Biochemist: The target is the sporulation protein YabP from Halolactibacillus: MLENYPVDLHEQKEHSMTILNRTFVKMVGVTDVESFDSTTFLLNTVKGHCFIKGENLQLKTLDLNARLIEVEGLIIDVSYMDHQQKKSWFSQYFK

The starting nanobody, numbered sequentially along its chain, is: QVQLQESGGGLVQPGGSLRLSCAASGTIIRENVMGWYRQAPGKERELVASINKNGEVLYAESVEGRFTISRDNVKNTLYLQMNSLKPEDTAMYYCRDRYSGSWGQGTQVTVSS

Computed backbone of the complex, before any changes:
Amino acid sequence: MLENYPVDLHEQKEHSMTILNRTFVKMVGVTDVESFDSTTFLLNTVKGHCFIKGENLQLKTLDLNARLIEVEGLIIDVSYMDHQQKKSWFSQYFK
Amino acid sequence: QVQLQESGGGLVQPGGSLRLSCAASGTIIRENVMGWYRQAPGKERELVASINKNGEVLYAESVEGRFTISRDNVKNTLYLQMNSLKPEDTAMYYCRDRYSGSWGQGTQVTVSS
């Protein structure tokens, strides 16, 4: 737990992520789910788009009032997308 | 171009039910990630329910167990069955096609005694 990070307690703009044993991810600061299936989740977060790649991914919790998502499954990759990466991913995934 | 038209909103008492429809043209609902979003006054638009190409669904925790997203691929129409409605569900409800990023015009749901 990284509780010594500076935070703005009056604004709910924090983004954080915990990965346990590569079989569970808890992410805070999630504002939308752009796309999902058993191998991918594309998430909007307060700090940008985040891509989760894995196998047998299942949504366990989606609480957008708390900006919280929890996903179980084998976690292979978690990455953030800049503008160019997002455009390339959209072209390949949505054609 | 993609056109999405929501309908089925209205005024309903707490505990009541409504079924929203989103008729789509210019896109094929079965082939896209589709979603229902809502926006209450003074709040940001938030995802309520989504369905992907494989028919897998997800729900916001606040509506899970009460709302059901579905689609009719023959009619190219997305649905949201809303049961056990609460005053907190009052909002403008929007259909969204994630592929095009298009939004419908919205349909108002008001839950009030």
């Amino acid at each position: 737990m990284l509780e010594n990070y500076p935070v703005d307690l009056h604004e709910q703009k924090e983004h954080s992520m915990t990965i346990l044993n590569r079989t569970f991810v808890k992410m805070v600061g999630v504002t939308d789910v752009e796309s999902f299936d058993s191998t991918t989740f594309l998430l909007n977060t307060v700090k940008g788009h985040c891509f989760i790649k894995g196998e047998n991914l299942q949504l366990k919790t989606l609480d957008l009032n708390a900006r919280l998502i929890e996903v179980e499954g084998l976690i292979i990759d978690v990455s953030y997308m800049d503008h160019q990466q997002k455009k390339s991913w959209f072209s390949q995934y949505f054609k | 171009q993609v056109q999405l038209q929501e309908s089925g909103g209205g005024l309903v008492q707490p505990g009541g039910s409504l079924r929203l429809s989103c008729a789509a043209s210019g896109t094929i609902i079965r082939e896209n990630v589709m979603g229902w979003y809502r926006q209450a006054p003074g709040k940001e638009r938030e995802l309520v329910a989504s369905i992907n190409k494989n028919g897998e669904v997800l729900y916001a925790e606040s509506v899970e167990g009460r709302f059901t997203i579905s689609r009719d691929n023959v009619k190219n129409t997305l649905y949201l069955q809303m049961n056990s409605l609460k005053p907190e569900d009052t909002a403008m409800y929007y259909c969204r096609d994630r592929y095009s990023g298009s939004w419908g015009q919205g349909t108002q749901v008001t839950v009030s005694s």

Structural biologist: All structures here are computed, and each change in binding reflects how a prediction rates the variant's interface, not a measurement.

Biochemist: What does L58V do, in the binder's CDR2?

Structural biologist: The variant is expected to be a weaker binder. In the parent, L58 rests against a hydrophobic patch formed by target V33, F36 and L59. Valine is one carbon shorter and may not span that patch, though the variant has no reliable pose in which to check. The starting design remains the parent.

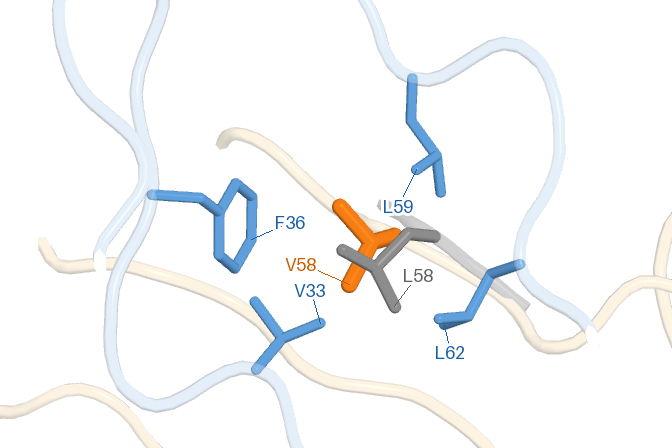
L58V beside target V33, F36, L59 and L62, with the old side chain gray, the new one orange and target residues blue. The close-ups each come from a single predicted structure, whose polar contacts are dashed; the description keeps to bonds found in a majority of the models.

Biochemist: How about N54H + Y99I, in CDR2 and CDR3?

Structural biologist: The modelled interface is about as good as before. Binder N54 only grazes target D37, and histidine grazes target Y93 instead. Binder Y99 lies against target F94 and K95 and hydrogen bonds to the F94 backbone, whereas isoleucine keeps only the packing with F94. Binder V33 also loses contact with target S35. The contacts don't explain why these losses cost so little. Neither substitution is kept.

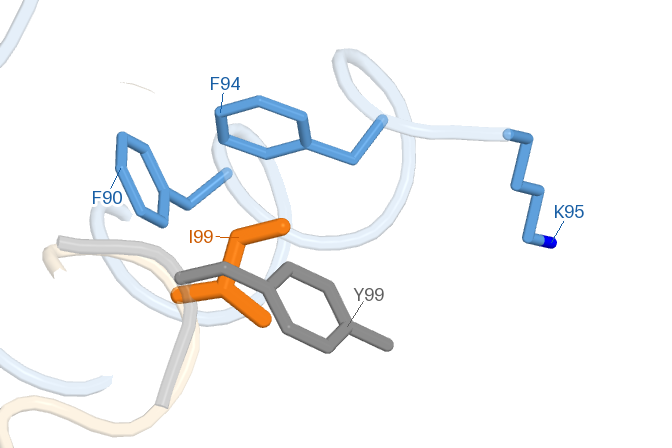
Y99I with target F90, F94 and K95.

Biochemist: And N52Y, in CDR2?

Structural biologist: That brings a large predicted loss. Binder N52 both sits against target F36 and hydrogen bonds to its backbone. With tyrosine, the nanobody cannot be placed with confidence. I infer that the bulky ring cannot reproduce the fit and bonding geometry of the small amide.

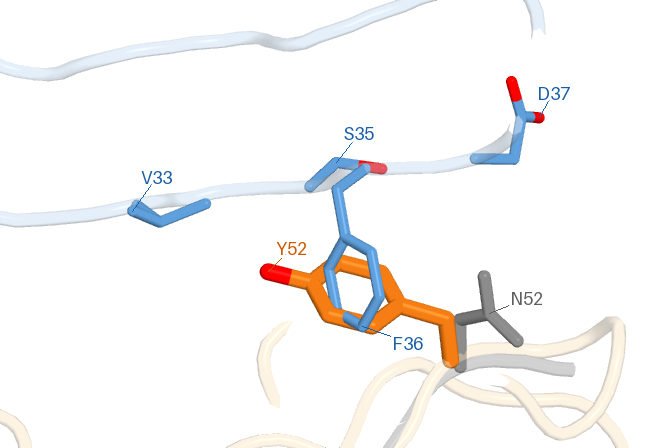
N52Y laid onto the earlier design's pose, with target V33, S35, F36 and D37.

Biochemist: What happens with S50N, in the same loop?

Structural biologist: The modelled interface deteriorates sharply. The parent's S50 is tucked against target F36, and the variant yields no dependable binding geometry. Asparagine may push a larger polar group into greasy surroundings, where it gives up water without finding hydrogen bond partners.

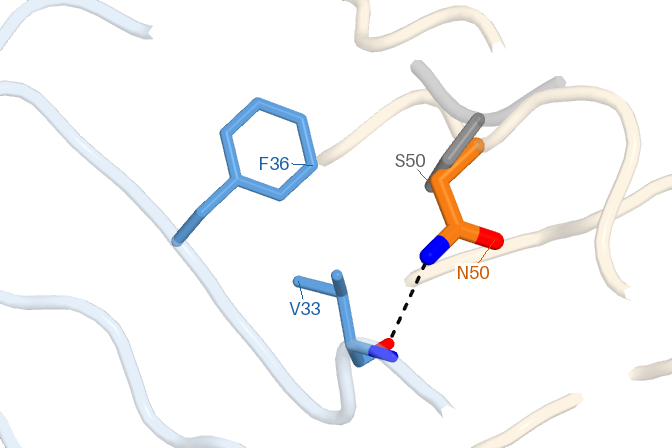
S50N with target V33 and F36.

Biochemist: What about N52F?

Structural biologist: It is expected to be a much weaker binder, with no trustworthy pose. One might imagine phenylalanine stacking on target F36, but its side chain cannot make the backbone hydrogen bond that binder N52 provides. Since both aromatic residues fare badly, tyrosine's hydroxyl is unlikely to be the problem.

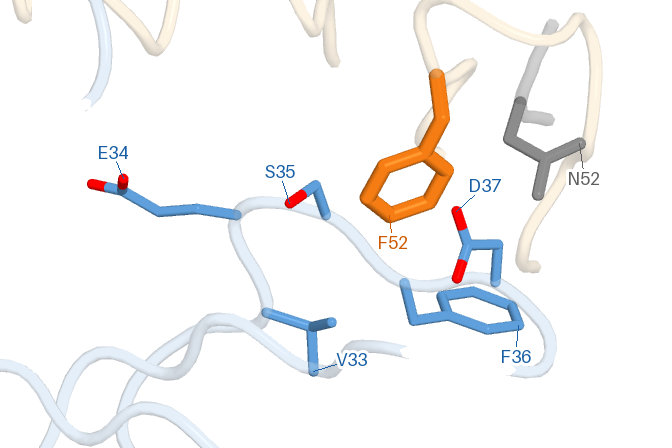
N52F with target V33, E34, S35, F36 and D37.

Biochemist: How does N52V + E56V fare, with both in CDR2?

Structural biologist: The predicted loss is again large. Binder E56 only skims target F36, D37 and S38 in the parent, and the variant's placement is too uncertain to give new contacts. Valine at 52 is compact but cannot hydrogen bond through its side chain, which fits the idea that the amide matters. Still, E56V could share the blame.

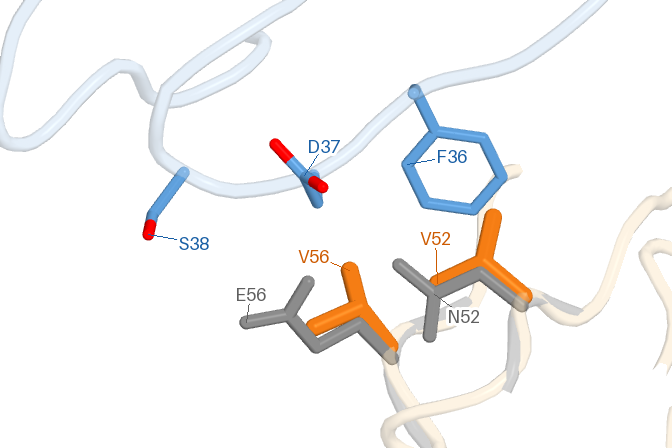
N52V + E56V laid onto the earlier design's pose, with target F36, D37 and S38.

Biochemist: What does S50D give?

Structural biologist: A far weaker binder is expected, and no convincing complex emerges. Aspartate puts a negative charge where the binder's serine meets target F36. Burying a carboxylate is costly, and the acidic target residues along this stretch, such as E34 and D37, may add repulsion.

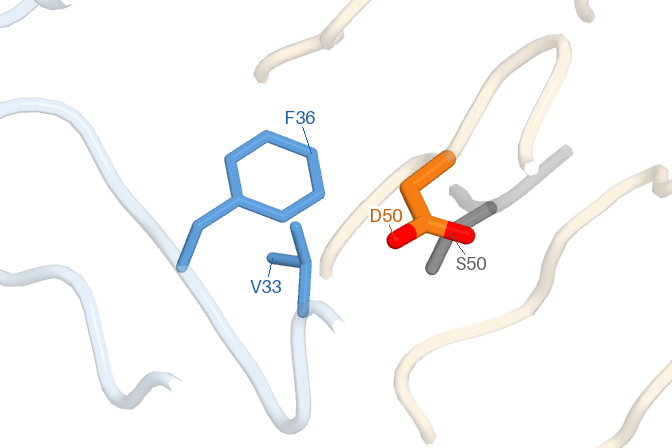
S50D with target V33 and F36.

Biochemist: And S50W?

Structural biologist: Here too the modelled interface deteriorates badly, leaving no credible pose. Tryptophan could suit an aromatic neighbor like target F36, but it probably needs far more room than the serine occupies. The parent is still the starting design.

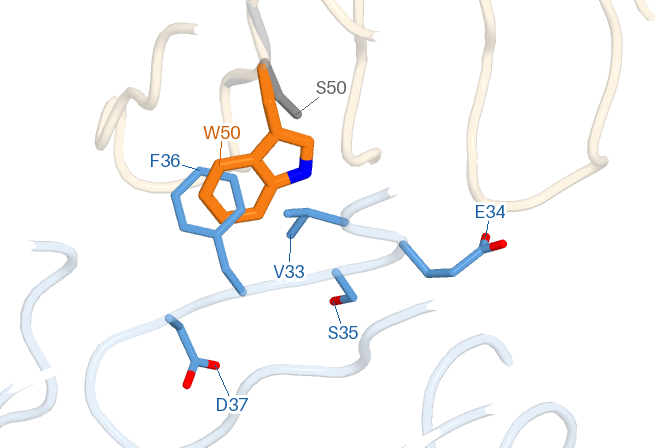
S50W laid onto the earlier design's pose, with target V33, E34, S35, F36 and D37.

Biochemist: What is the effect of N32H, in the binder's CDR1?

Structural biologist: It gives a predicted gain. Neither asparagine nor histidine touches the target consistently, and binder Y99 actually loses its packing with target F94, so the contacts don't explain the result. An effect on the loop's shape is possible. This variant becomes the parent.

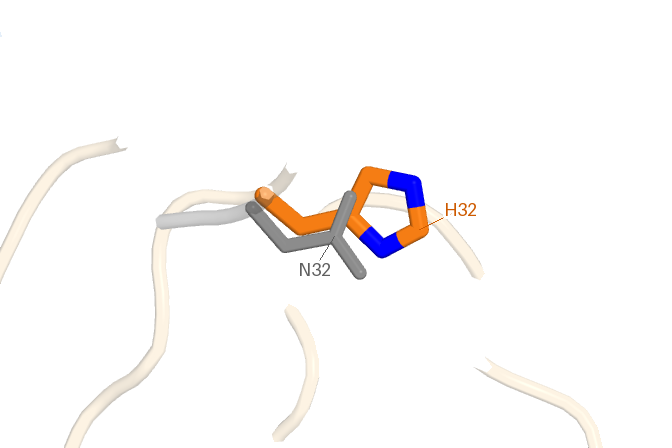
N32H, with no target residue close enough to be drawn.

Biochemist: On that parent, what does S50L do?

Structural biologist: Predicted binding is essentially unchanged. Serine touches target F36, while leucine reaches both F36 and target V33, and binder E56 now settles against F36 too. So size alone seems not to govern position 50. A flexible aliphatic group appears to fit where an amide, a charge or a large ring does not, although those are compared on the earlier parent. The added contacts bring no clear benefit, and serine stays.

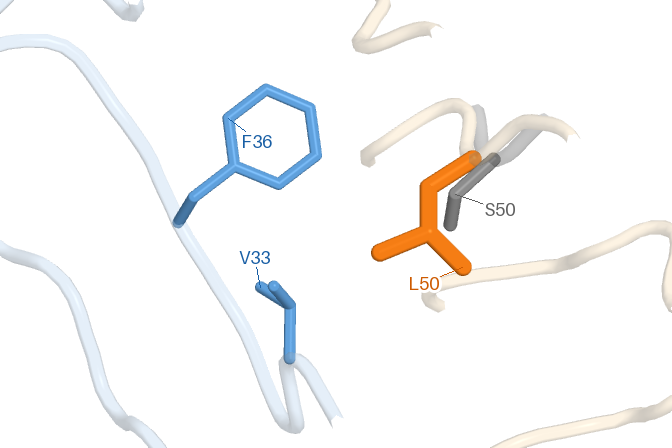
S50L with target V33 and F36.

Biochemist: How about L58I?

Structural biologist: The modelled interface improves. Isoleucine meets the same target residues as leucine, V33, F36 and L59, so any advantage presumably lies in how snugly it fits. It branches next to the backbone, as valine does, but retains the carbon that valine lacks. That suggests the patch needs enough hydrophobic bulk and is also sensitive to shape. L58I joins N32H in the parent.

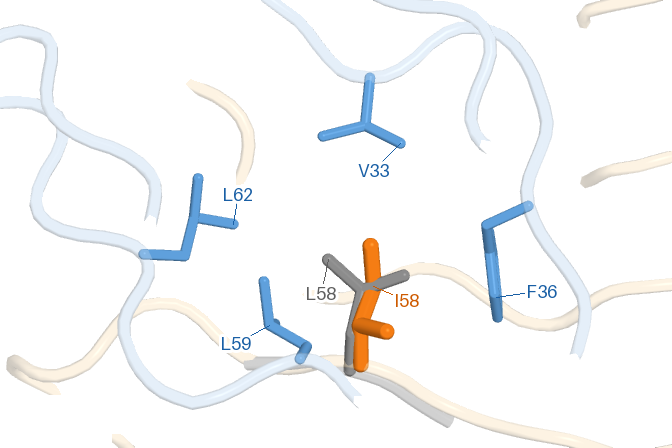
L58I with target V33, F36, L59 and L62.

Biochemist: What comes of I51F, in CDR2?

Structural biologist: A large predicted loss, with no well-defined complex. Binder I51 only brushes target F36, so its direct contact explains little. In nanobodies this side chain usually points into the domain, and a ring there could displace its neighbors S50 and N52, which both meet F36.

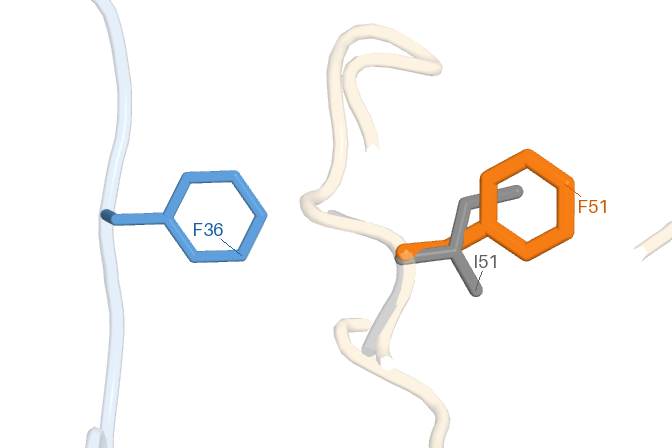
I51F with target F36.

Biochemist: And V57I + R98S, in CDR2 and CDR3?

Structural biologist: There is no appreciable predicted gain or loss. Either residue at binder position 57 makes only glancing contact with target F36. Binder R98 forms salt bridges with target D32 and E34, leans on E34 and hydrogen bonds to the target's V33 backbone. Serine replaces all that with a hydrogen bond to the E34 backbone, and binder S50 loses its packing with F36. The arginine's salt bridges may therefore be dispensable, unless V57I compensates. The parent stays as it is.

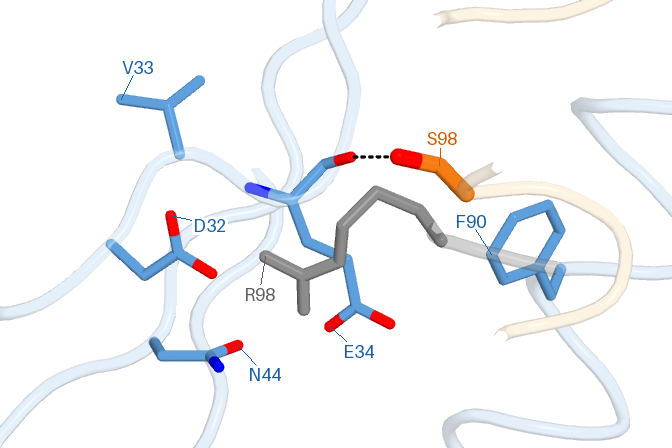
R98S with target D32, V33, E34, N44 and F90.

Biochemist: What about E31D + R98K, in CDR1 and CDR3?

Structural biologist: This variant is expected to be a stronger binder. Binder E31 has no consistent partner, but the shorter aspartate lies against target K95. Lysine at 98 gives up the arginine's salt bridges, keeps the hydrogen bond to the target's V33 backbone and the packing with E34, and adds contact with target F94.

Other binder residues engage the end of the target chain too. H32 meets K95, K53 hydrogen bonds to the K95 backbone, and the binder's V33 forms a backbone-to-backbone hydrogen bond with F94. That closer hold plausibly explains the gain, but neither substitution can be credited alone. Both are carried forward.

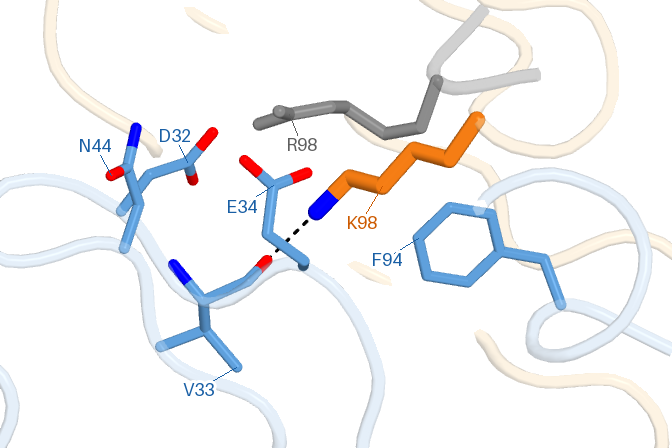
R98K with target D32, V33, E34, N44 and F94.

Biochemist: What does Y99K do in this parent?

Structural biologist: The modelled interface deteriorates. The binder's tyrosine now lies against target S91, F94 and K95, while lysine scarcely reaches F94. The contact of binder H32 with K95 disappears, as do the hydrogen bonds from binder V33 and K53. A hydrophobic side chain at 99 seems to steady this end of the target, which would fit isoleucine being tolerated in the earlier pair. Tyrosine stays.

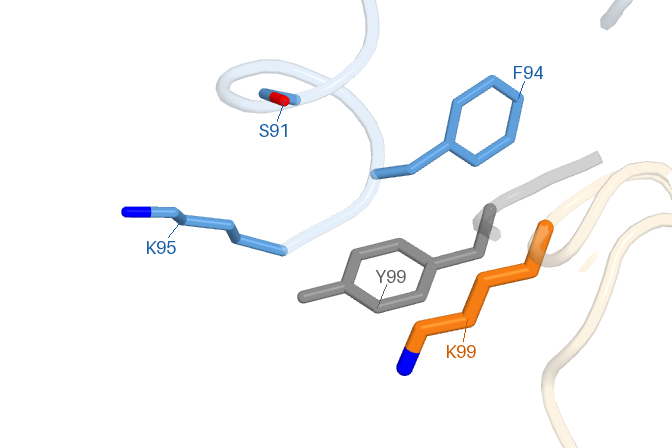
Y99K with target S91, F94 and K95.

Biochemist: And K53D, in CDR2?

Structural biologist: The predicted loss is large. Binder K53 runs alongside target K95 and hydrogen bonds to its backbone, whereas aspartate makes no lasting contact. Binder H32 lets go of K95, and binder V33 loses both its packing and its hydrogen bond with target F94. An acid might seem a natural partner for a target lysine, but the existing bond is to the backbone, which probably calls for a long side chain able to donate a hydrogen bond.

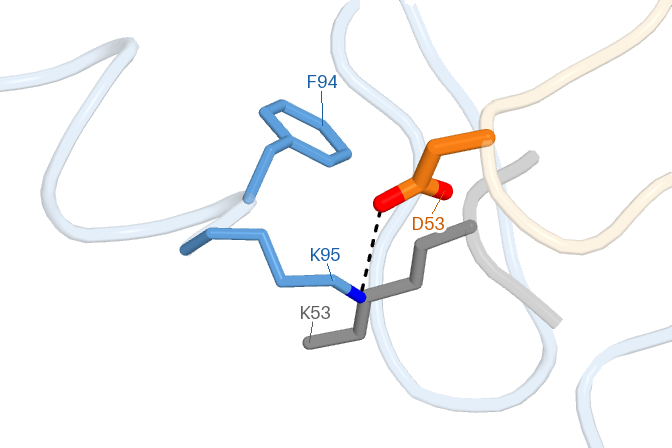
K53D with target F94 and K95.

Biochemist: How does V33I + N52F fare, in CDR1 and CDR2?

Structural biologist: It is expected to bind much more weakly. In the parent, binder V33 packs with target F94 and bonds to its backbone, while binder N52 does the same with target F36. The variant has no reliable pose. N52F alone already gives a large predicted loss in the starting design, so it may be enough to explain this one, and the effect of V33I stays unknown. Neither is kept.

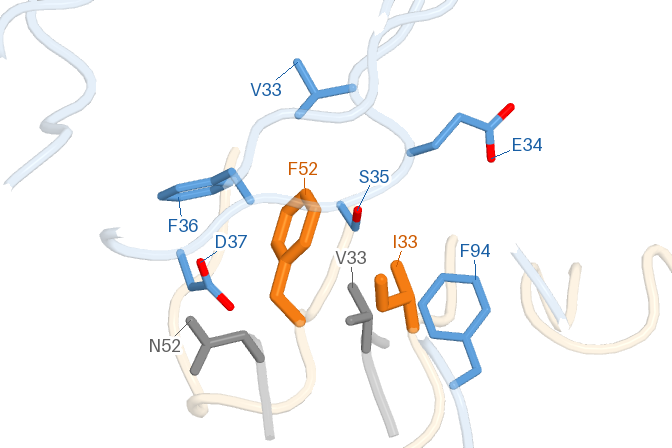
V33I + N52F with target V33, E34, S35, F36, D37 and F94.

Biochemist: Which design is best overall?

Structural biologist: The one carrying E31D + N32H + L58I + R98K. Its modelled interface is confident, and it is expected to be a much stronger binder than the start. Its sequence is: QVQLQESGGGLVQPGGSLRLSCAASGTIIRDHVMGWYRQAPGKERELVASINKNGEVIYAESVEGRFTISRDNVKNTLYLQMNSLKPEDTAMYYCRDKYSGSWGQGTQVTVSS

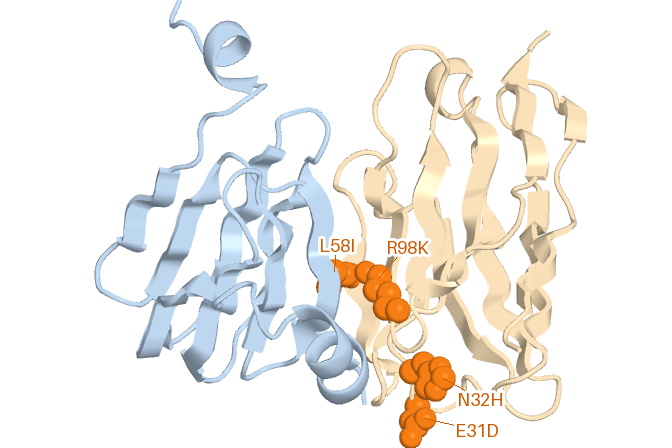
The whole final complex, with the target pale blue, the binder pale orange and side chains that differ from the start as orange spheres.

Biochemist: So what does this target want from a binder?

Structural biologist: The predictions favor a close fit to the hydrophobic patch of target V33, F36 and L59. That means isoleucine at binder position 58, asparagine at 52 to bond with the F36 backbone, and serine or leucine at 50, with I51 left in place.

They also favor a hold on target F94 and K95 through binder D31, H32, V33, K53, K98 and Y99, notably a long hydrogen bond donor at 53 and a hydrophobic side chain at 99. Salt bridges from position 98 appear optional. Other modelled contacts are never varied, so their worth is untested: binder Y37 with target D32, E44 with R67, L47 with V33, E61 with the L62 backbone and R96 with E34.

The predictions disfavor aromatic rings at binder positions 50 to 52, asparagine or aspartate at 50, valine at 58, aspartate at 53 and lysine at 99.